# Mutating a minibinder against a bacterial molybdenum cofactor carrier

The starting design is a helical minibinder of 76 residues, modelled against a bacterial molybdenum cofactor carrier, possibly just one domain of that protein.

Target sequence: MTGGGFGCPRSSLTSSRGRVQFRKIISGGQTGVDRAALDAARTHDVAVGGWCPQGRRAEDGPIAPRYPLRETPTDAYAERTAWNVRDSDGTLIVAPGPLEGGTALTQREAEARKKPLLHVRLTDPAPVPMIHAWAAEHDVRVLNVAGPRASEGDGIYRQARSILEALLASA

Starting design: QEEMEFLLRQAEEIMRRLGMEEYDPEYRRYFEAALREYRGGDGERTLKEFKEVHARFIEVMLRALRALRRRRRRRQ

Predicted complex (target, then binder):
């Protein structure tokens, strides 16, 4: 098996097929996983967007203007969650353990709309290849990212950002 | 354990087929941590947990490989 710097690269067909270059990352703009996804995408010059509640509501106050999110008609978190699932090719949930609360809602919305969904845990040993494989399987170009708020656990933002930065750097 | 080594090779092979060998070190680090824990005392539980994580990883990767193979056949 050849590796390394690729004077004679692995078949570019094989290497290219296993990875997805996302056209856009969207989320609801909330603290924690949502914000980590937008920040990682901005760092890697990937387009960002998504729906946020009316008033740009989030746990830490109104979402900063640098995040180009559109407001849903109401201030309900559930509405913007449904719209982000609707307006994406697939949804990645980054969350510990079994899905509860808002992440369970996200799962139900994806199932109802027959949209692809992948759940990765913060502790999964190799989440990036899983995400790439899943996205390649489902041809996901506009990726919706969901998960817990920063207040739901220590280090949620940092851990999610680490995963998403690694994902976007490898594309 | 010999079973864990086989599972590691399985993960490495599927990653190779998808062109993702750069992630081998990450999965190997997980394997090595699990192996140390297995040798350190709670082997049955550690092996069970390792198998569960591995099965999920393989399932996702295999689905992708099958999808890519279907696309290739349709083009031929």
């Amino acid at each position: 098996m050849t590796g390394g710097g690729f004077g004679c690269p692995r078949s570019s067909l094989t290497s290219s097929r296993g990875r997805v270059q996302f056209r856009k990352i969207i989320s609801g703009g909330q603290t924690g996983v949502d914000r980590a996804a937008l920040d990682a995408a901005r760092t890697h010059d990937v387009a960002v967007g998504g729906w946020c509640p009316q008033g740009r509501r989030a746990e830490d106050g109104p979402i900063a203007p640098r995040y180009p999110l559109r407001e849903t008609p109401t201030d309900a978190y559930a509405e913007r969650t449904a719209w982000n699932v609707r307006d994406s090719d697939g949804t990645l949930i980054v969350a510990p353990g079994p899905l509860e609360g808002g992440t369970a809602l996200t799962q139900r919305e994806a199932e109802a709309r027959k949209k692809p969904l992948l759940h990765v845990r913060l502790t999964d040993p190799a989440p990036v290849p899983m995400i790439h494989a899943w996205a390649a399987e489902h041809d996901v170009r506009v990726l919706n990212v969901a998960g817990p708020r920063a207040s739901e656990g220590d280090g949620i933002y940092r851990q999610a950002r680490s995963i998403l930065e690694a994902l976007l750097a490898s594309a | 354990q010999e079973e864990m080594e086989f599972l590691l090779r399985q993960a490495e092979e599927i990653m190779r087929r998808l062109g993702m060998e750069e992630y081998d070190p990450e999965y190997r680090r997980y394997f090595e941590a699990a192996l140390r824990e297995y040798r350190g005392g709670d082997g049955e539980r550690t092996l069970k947990e390792f198998k569960e994580v591995h099965a999920r990883f393989i399932e996702v990767m295999l689905r992708a490989l099958r999808a890519l193979r279907r696309r290739r056949r349709r083009r031929q």

The binder's third helix lies along the target helix spanning P127 to E137, with charged contacts at either end. Its second helix meets the target loop at P125 and A126, while the loop after its first helix reaches target G18, R19 and P129.

All structures and binding changes here are computed by a model that predicts and rates each variant's interface; none is measured. Each candidate is compared with the parent, the best design so far, and mutations are always in the binder.

## F57Y and A64K

In the third helix, F57 rests against target M130 and A64 against target A133. With tyrosine and lysine in their places, the candidate is predicted to bind far worse, and the model cannot place it reliably. A hydroxyl or a long, charged side chain may fit poorly on this nonpolar surface, but the two effects cannot be separated.

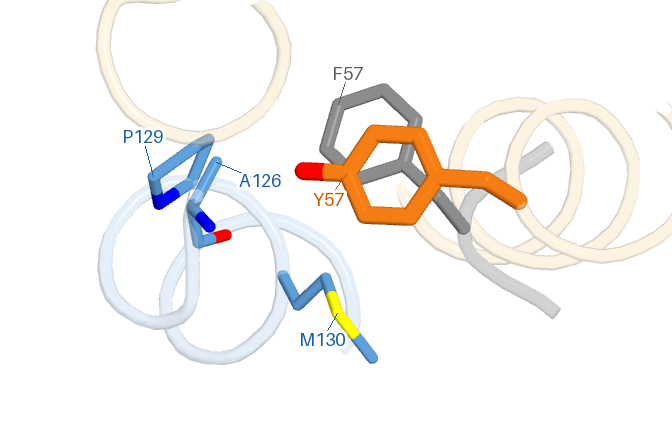
F57Y laid onto the parent's pose near target A126, P129 and M130, with the old side chain gray, the new one orange and target residues blue. Dashes in these pictures mark polar contacts in a single prediction; some don't hold up in repeat predictions, and the text doesn't count them.

## M15W

M15, in the binder's first helix, only grazes target P129. Tryptophan here is predicted to impair binding severely. No dependable pose emerges, perhaps because the large, rigid ring has no room.

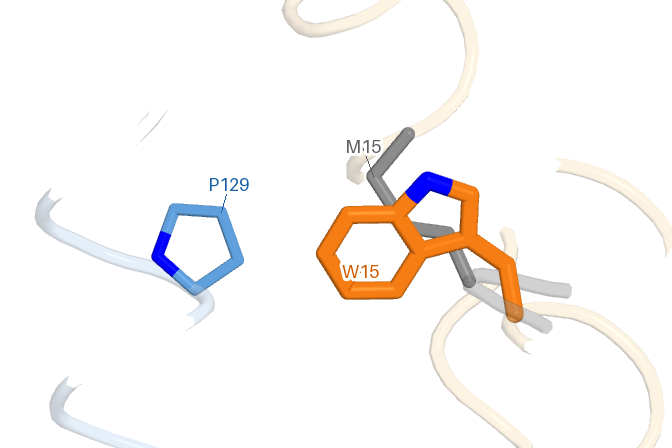
M15W beside target P129.

## M61V

Binder M61 reaches from the third helix to target P129 and A133. The valine candidate is much less likely to bind, by the model, and its placement is uncertain. Valine is probably too short to span those residues, and its branching suits a helix less well.

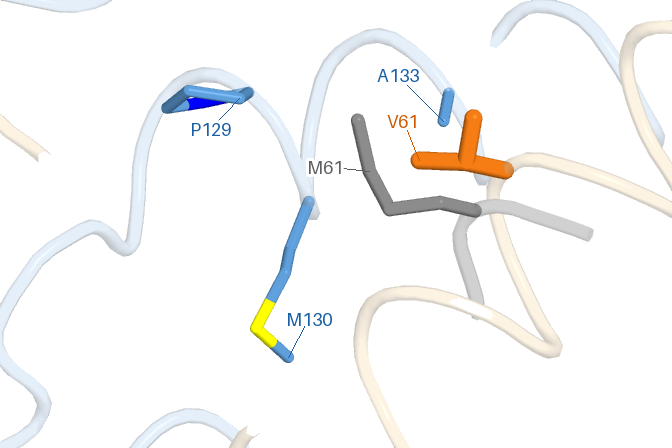
M61V with target P129, M130 and A133.

## R56M and R63V

Both arginines are in the third helix. R56 hydrogen-bonds to the backbone of target H119 and forms a salt bridge with D124, despite the like charge of target R121 nearby; R63 pairs with target E137. Replacing both is predicted to impair binding greatly, leaving no trustworthy pose. Neither new side chain can form a salt bridge, though either loss could be responsible.

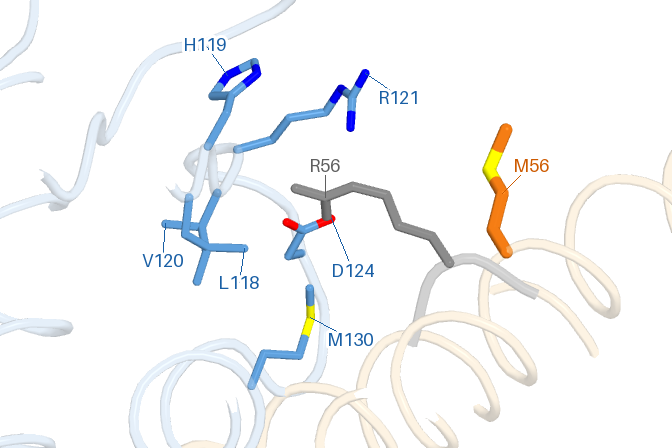
R56M laid onto the parent's pose, among target residues including H119, R121 and D124.

## R56L

This mutation changes only the arginine that engages target H119 and D124. The candidate is predicted to bind far worse and again lacks a reliable pose. Changing position 56 is therefore enough by itself, which suggests that its polar contacts outweigh any repulsion from target R121.

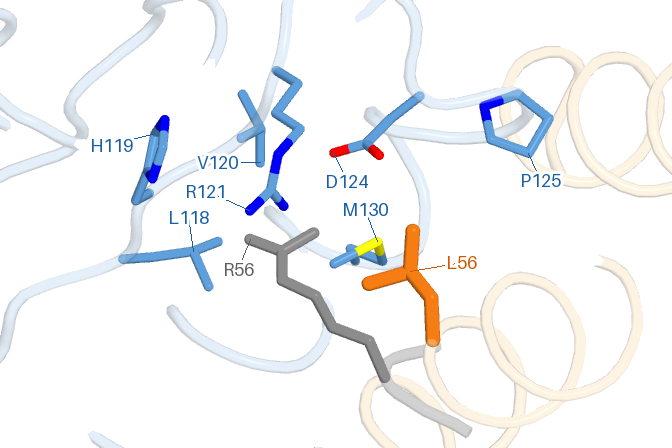
R56L laid onto the parent's pose, near target H119, R121 and D124.

## M15L and R72D

Binder M15 has just its light touch on target P129, and R72, late in the third helix, has no consistent partner. Together the mutations are predicted to improve binding, and this candidate becomes the parent.

L15 now sits firmly against target P129, and D72 hydrogen-bonds to target S15. The binder's G19 backbone also gains a hydrogen bond to target R19, and binder L68 meets target A136. Leucine may fit where tryptophan seemed too large, and aspartate may suit the arginine-rich target loop, but neither can be credited alone.

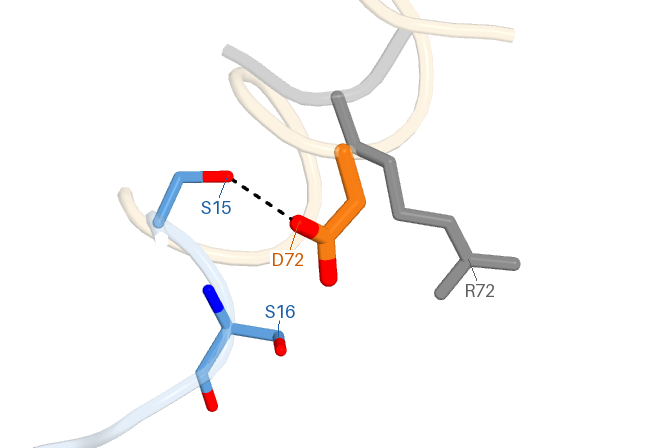
R72D beside target S15 and S16.

## G19D

Binder G19 lies in the loop after the first helix, its backbone bonded to target R19. With aspartate there, the design is far less likely to bind, by the model, which finds no convincing arrangement. A nearby arginine might seem to invite an acid, but the loop may need a backbone shape that glycine adopts more easily.

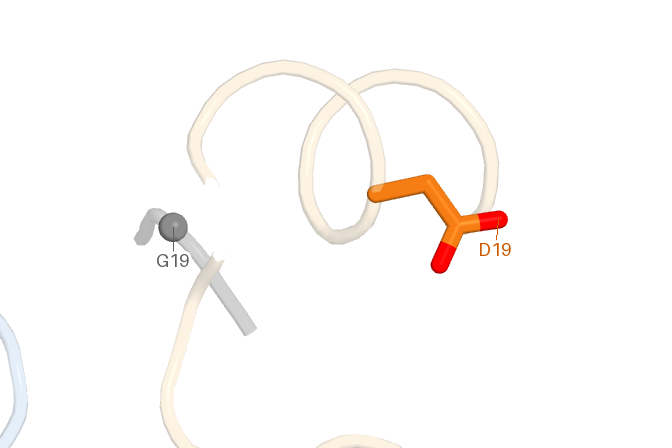
G19D laid onto the parent's pose, with no target residue close enough to be drawn.

## Y30E

Y30, in the binder's second helix, leans on target P125. A large drop in binding is predicted for glutamate, and the pose becomes uncertain. Aromatic rings stack well against proline, so a charged side chain is probably a poor substitute.

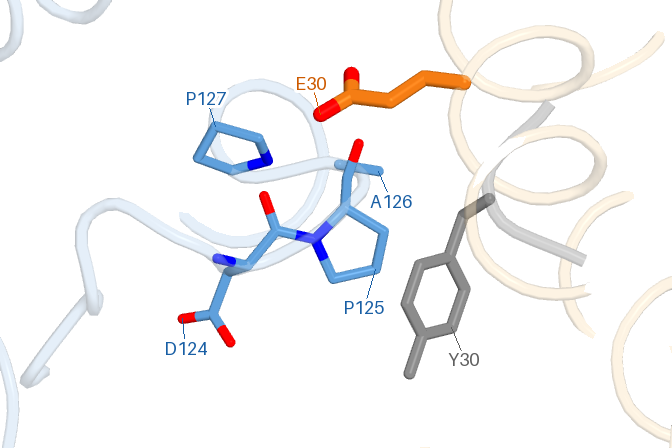
Y30E laid onto the parent's pose beside target D124, P125, A126 and P127.

## Y23F

The binder's loop residue Y23 covers target V128 and P129 and hydrogen-bonds to S170. Removing its hydroxyl leaves predicted binding about the same, so the parent stays. F23 keeps the ring contacts without the hydrogen bond, and binder F57 picks up target A126. The ring appears to be the useful part.

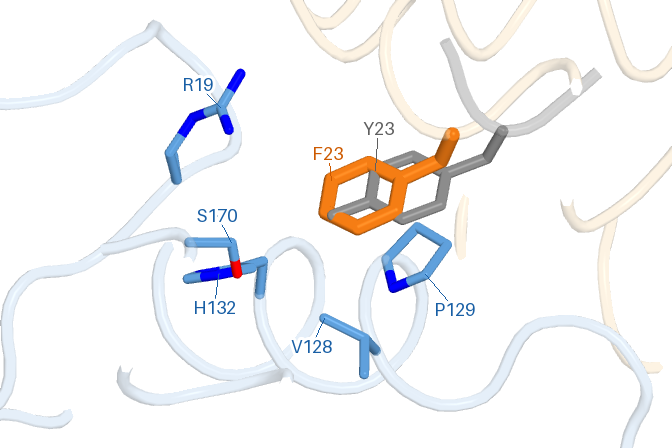
Y23F with target R19, V128, P129, H132 and S170.

## E26A and A64L

E26, in the second helix, lies against target A126, and A64 faces target A133. This candidate is predicted to bind much worse.

A26 only brushes target P125, while L64 contacts target G18 and A133. Along the third helix, M61 loses target M130, L68 loses target A136, and R71 loses its hydrogen bond to that alanine's backbone. The pattern suggests that leucine props the helices apart, although E26A may contribute.

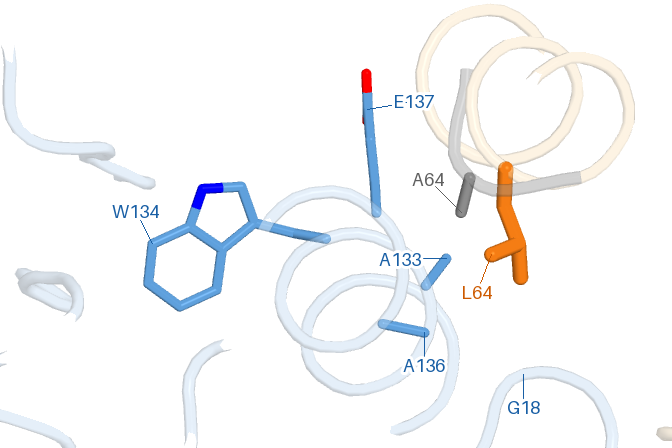
A64L among target G18, A133, W134, A136 and E137.

## R75T

R75, at the tip of the binder's third helix, makes no lasting contact with the target. Threonine is predicted neither to improve nor to impair binding appreciably, and is not kept. It finds no partner either, consistent with a position outside the interface.

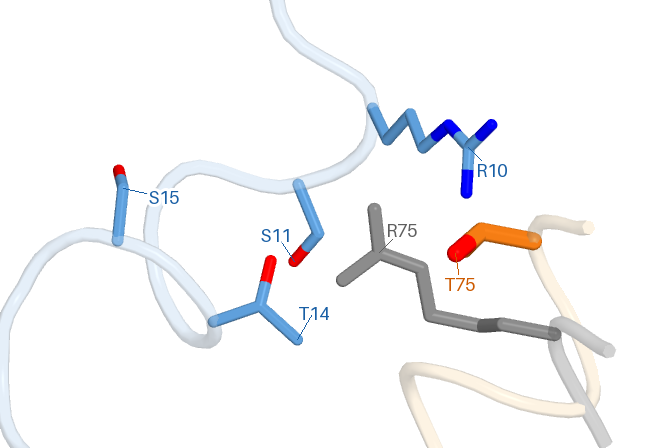
R75T with target R10, S11, T14 and S15.

## L68M

Binder L68, in the third helix, rests on target A136. The methionine candidate is predicted to bind worse. M68 holds no stable contact, so a flexible, unbranched chain seems to fill this spot less well than leucine.

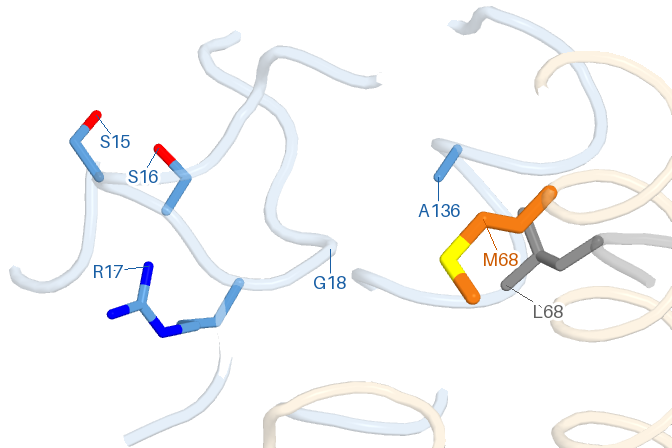
L68M near target A136 and the loop from S15 to G18.

## E26F

Here the binder glutamate against target A126 becomes phenylalanine. By the model, the candidate is about as likely to bind as the parent, which is retained. F26 only skims target P125, and binder Y23 loses its bond to target S170. Glutamate seems dispensable, adding to the suspicion, still unproven, that A64L drove the earlier paired result.

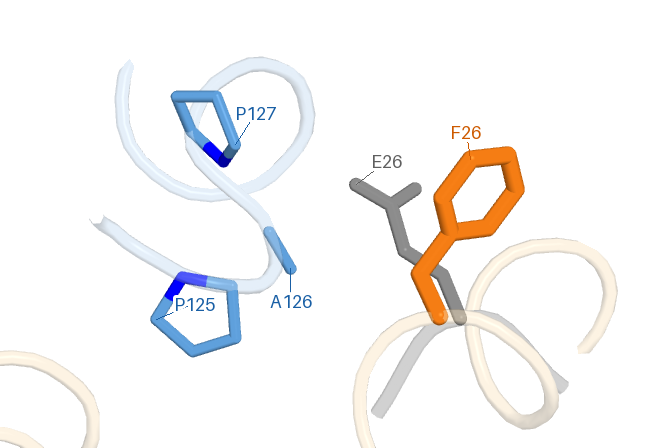
E26F beside target P125, A126 and P127.

## L68H

Histidine now replaces the binder leucine that touches target A136. The mutation is predicted to impair binding sharply. Like methionine, H68 fails to keep the contact, and its polar ring is probably an even poorer match for alanine's methyl group.

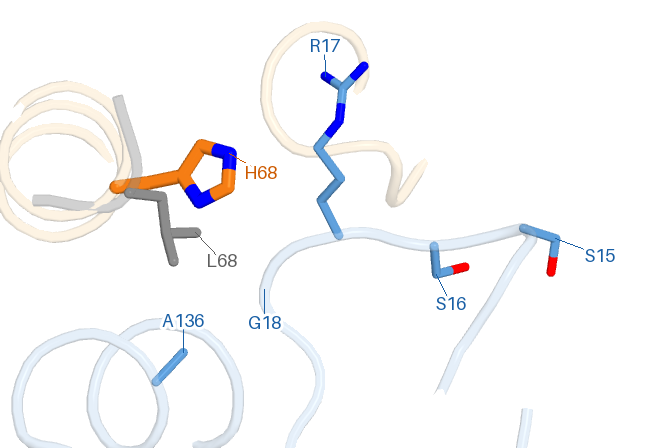
L68H with target S15, S16, R17, G18 and A136.

## M20L

From the binder's loop, M20 contacts target G18, R19, P129, H132 and A133. The leucine candidate is predicted to bind better and becomes the parent.

L20 gives up target A133 but keeps the rest. Binder Y23 gains contact with target H132, and binder Y27 with target A126. The more compact side chain may let its neighbors settle closer.

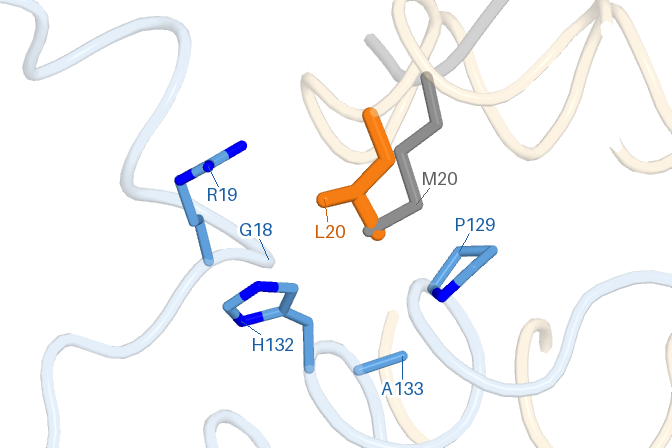
M20L among target G18, R19, P129, H132 and A133.

## V53G

V53, in the binder's third helix, presses against target P125. Removing its side chain makes the design more likely to bind, by the model, and the mutation is carried forward.

G53 hardly reaches the proline, while binder E26 gains contact with target V128. Less bulk may allow the second helix to seat better. Glycine usually destabilizes helices, however, and the contacts only partly explain the result.

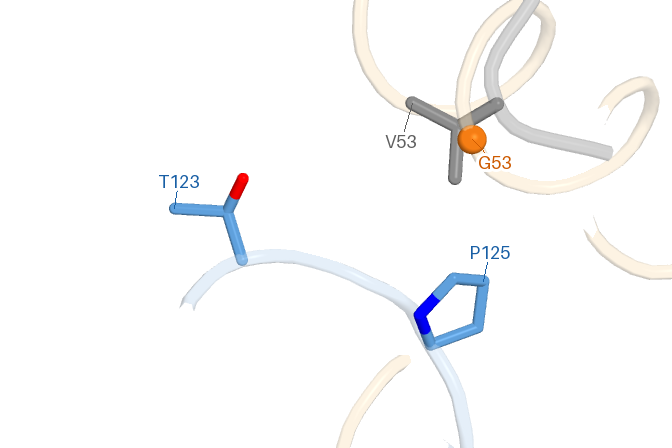
V53G beside target T123 and P125.

## E22Y and F57I

The binder's loop residue E22 forms a salt bridge with target R19, and F57 now spans target P125, A126 and M130. Much worse binding is predicted for the pair of mutations.

Y22 loses the bridge and just grazes target S170. I57 keeps the same partners, but binder M61 loses target P129 and M130. The missing charge, altered packing in the center, or both could be responsible.

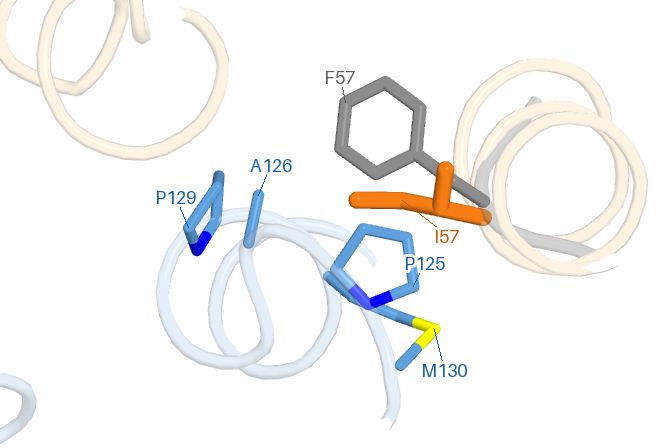
F57I with target P125, A126, P129 and M130.

## Y23F with L20 and G53 in place

In this parent, binder Y23 hydrogen-bonds to target R19 and H132 and lies against V128, P129 and H132. Phenylalanine again leaves predicted binding essentially unchanged and is not adopted. F23 loses the hydrogen bonds, keeps the packing and touches target S170, so the hydroxyl appears optional here too.

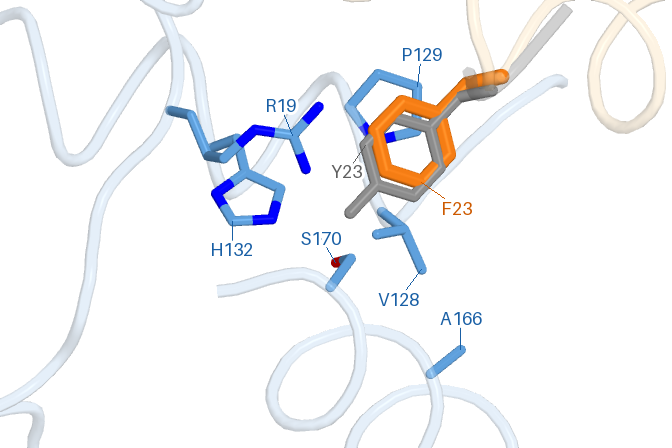
Y23F among target R19, V128, P129, H132, A166 and S170.

## The final design

The best design carries M15L, M20L, V53G and R72D. It is predicted to bind far better than the starting design, with a confidently modelled interface in which binder D72 forms a salt bridge with target R17.

Final sequence: QEEMEFLLRQAEEILRRLGLEEYDPEYRRYFEAALREYRGGDGERTLKEFKEGHARFIEVMLRALRALRRRDRRRQ

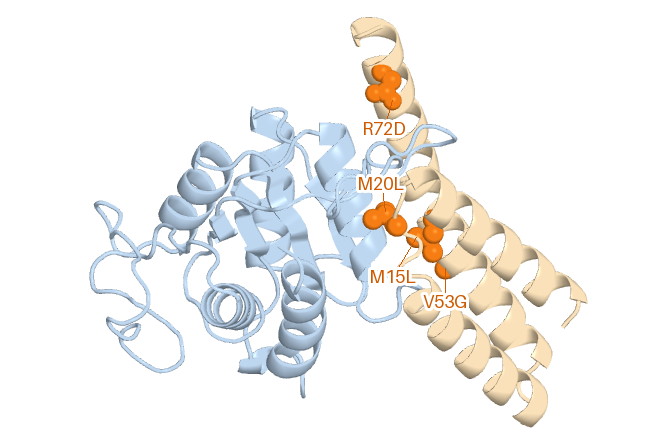
The whole final complex, with the target pale blue, the binder pale orange and side chains that differ from the start as orange spheres.

## What the target wants from a binder

The predictions favor closely fitted nonpolar side chains over the target's P125 to A136 stretch. On the binder, that means an aromatic ring at 23, tyrosine at 30, methionine at 61, and leucine at 20 and 68. Glycine is preferred to valine at 53. L15, F57 and a small A64 also belong to the favored pattern, although their support comes largely from paired mutations.

Around this center, the predictions favor binder R56 against target H119 and D124, and glycine at binder position 19. The best design also pairs binder E22, R63 and D72 with target R19, E137 and R17, respectively, but none of these is tested alone.

Binder positions 26 and 75 tolerate the single mutations tried. The predictions argue against tryptophan at 15, an acid at 19 or 30, a nonpolar residue at 56, valine at 61, methionine or histidine at 68, and probably added bulk at 64.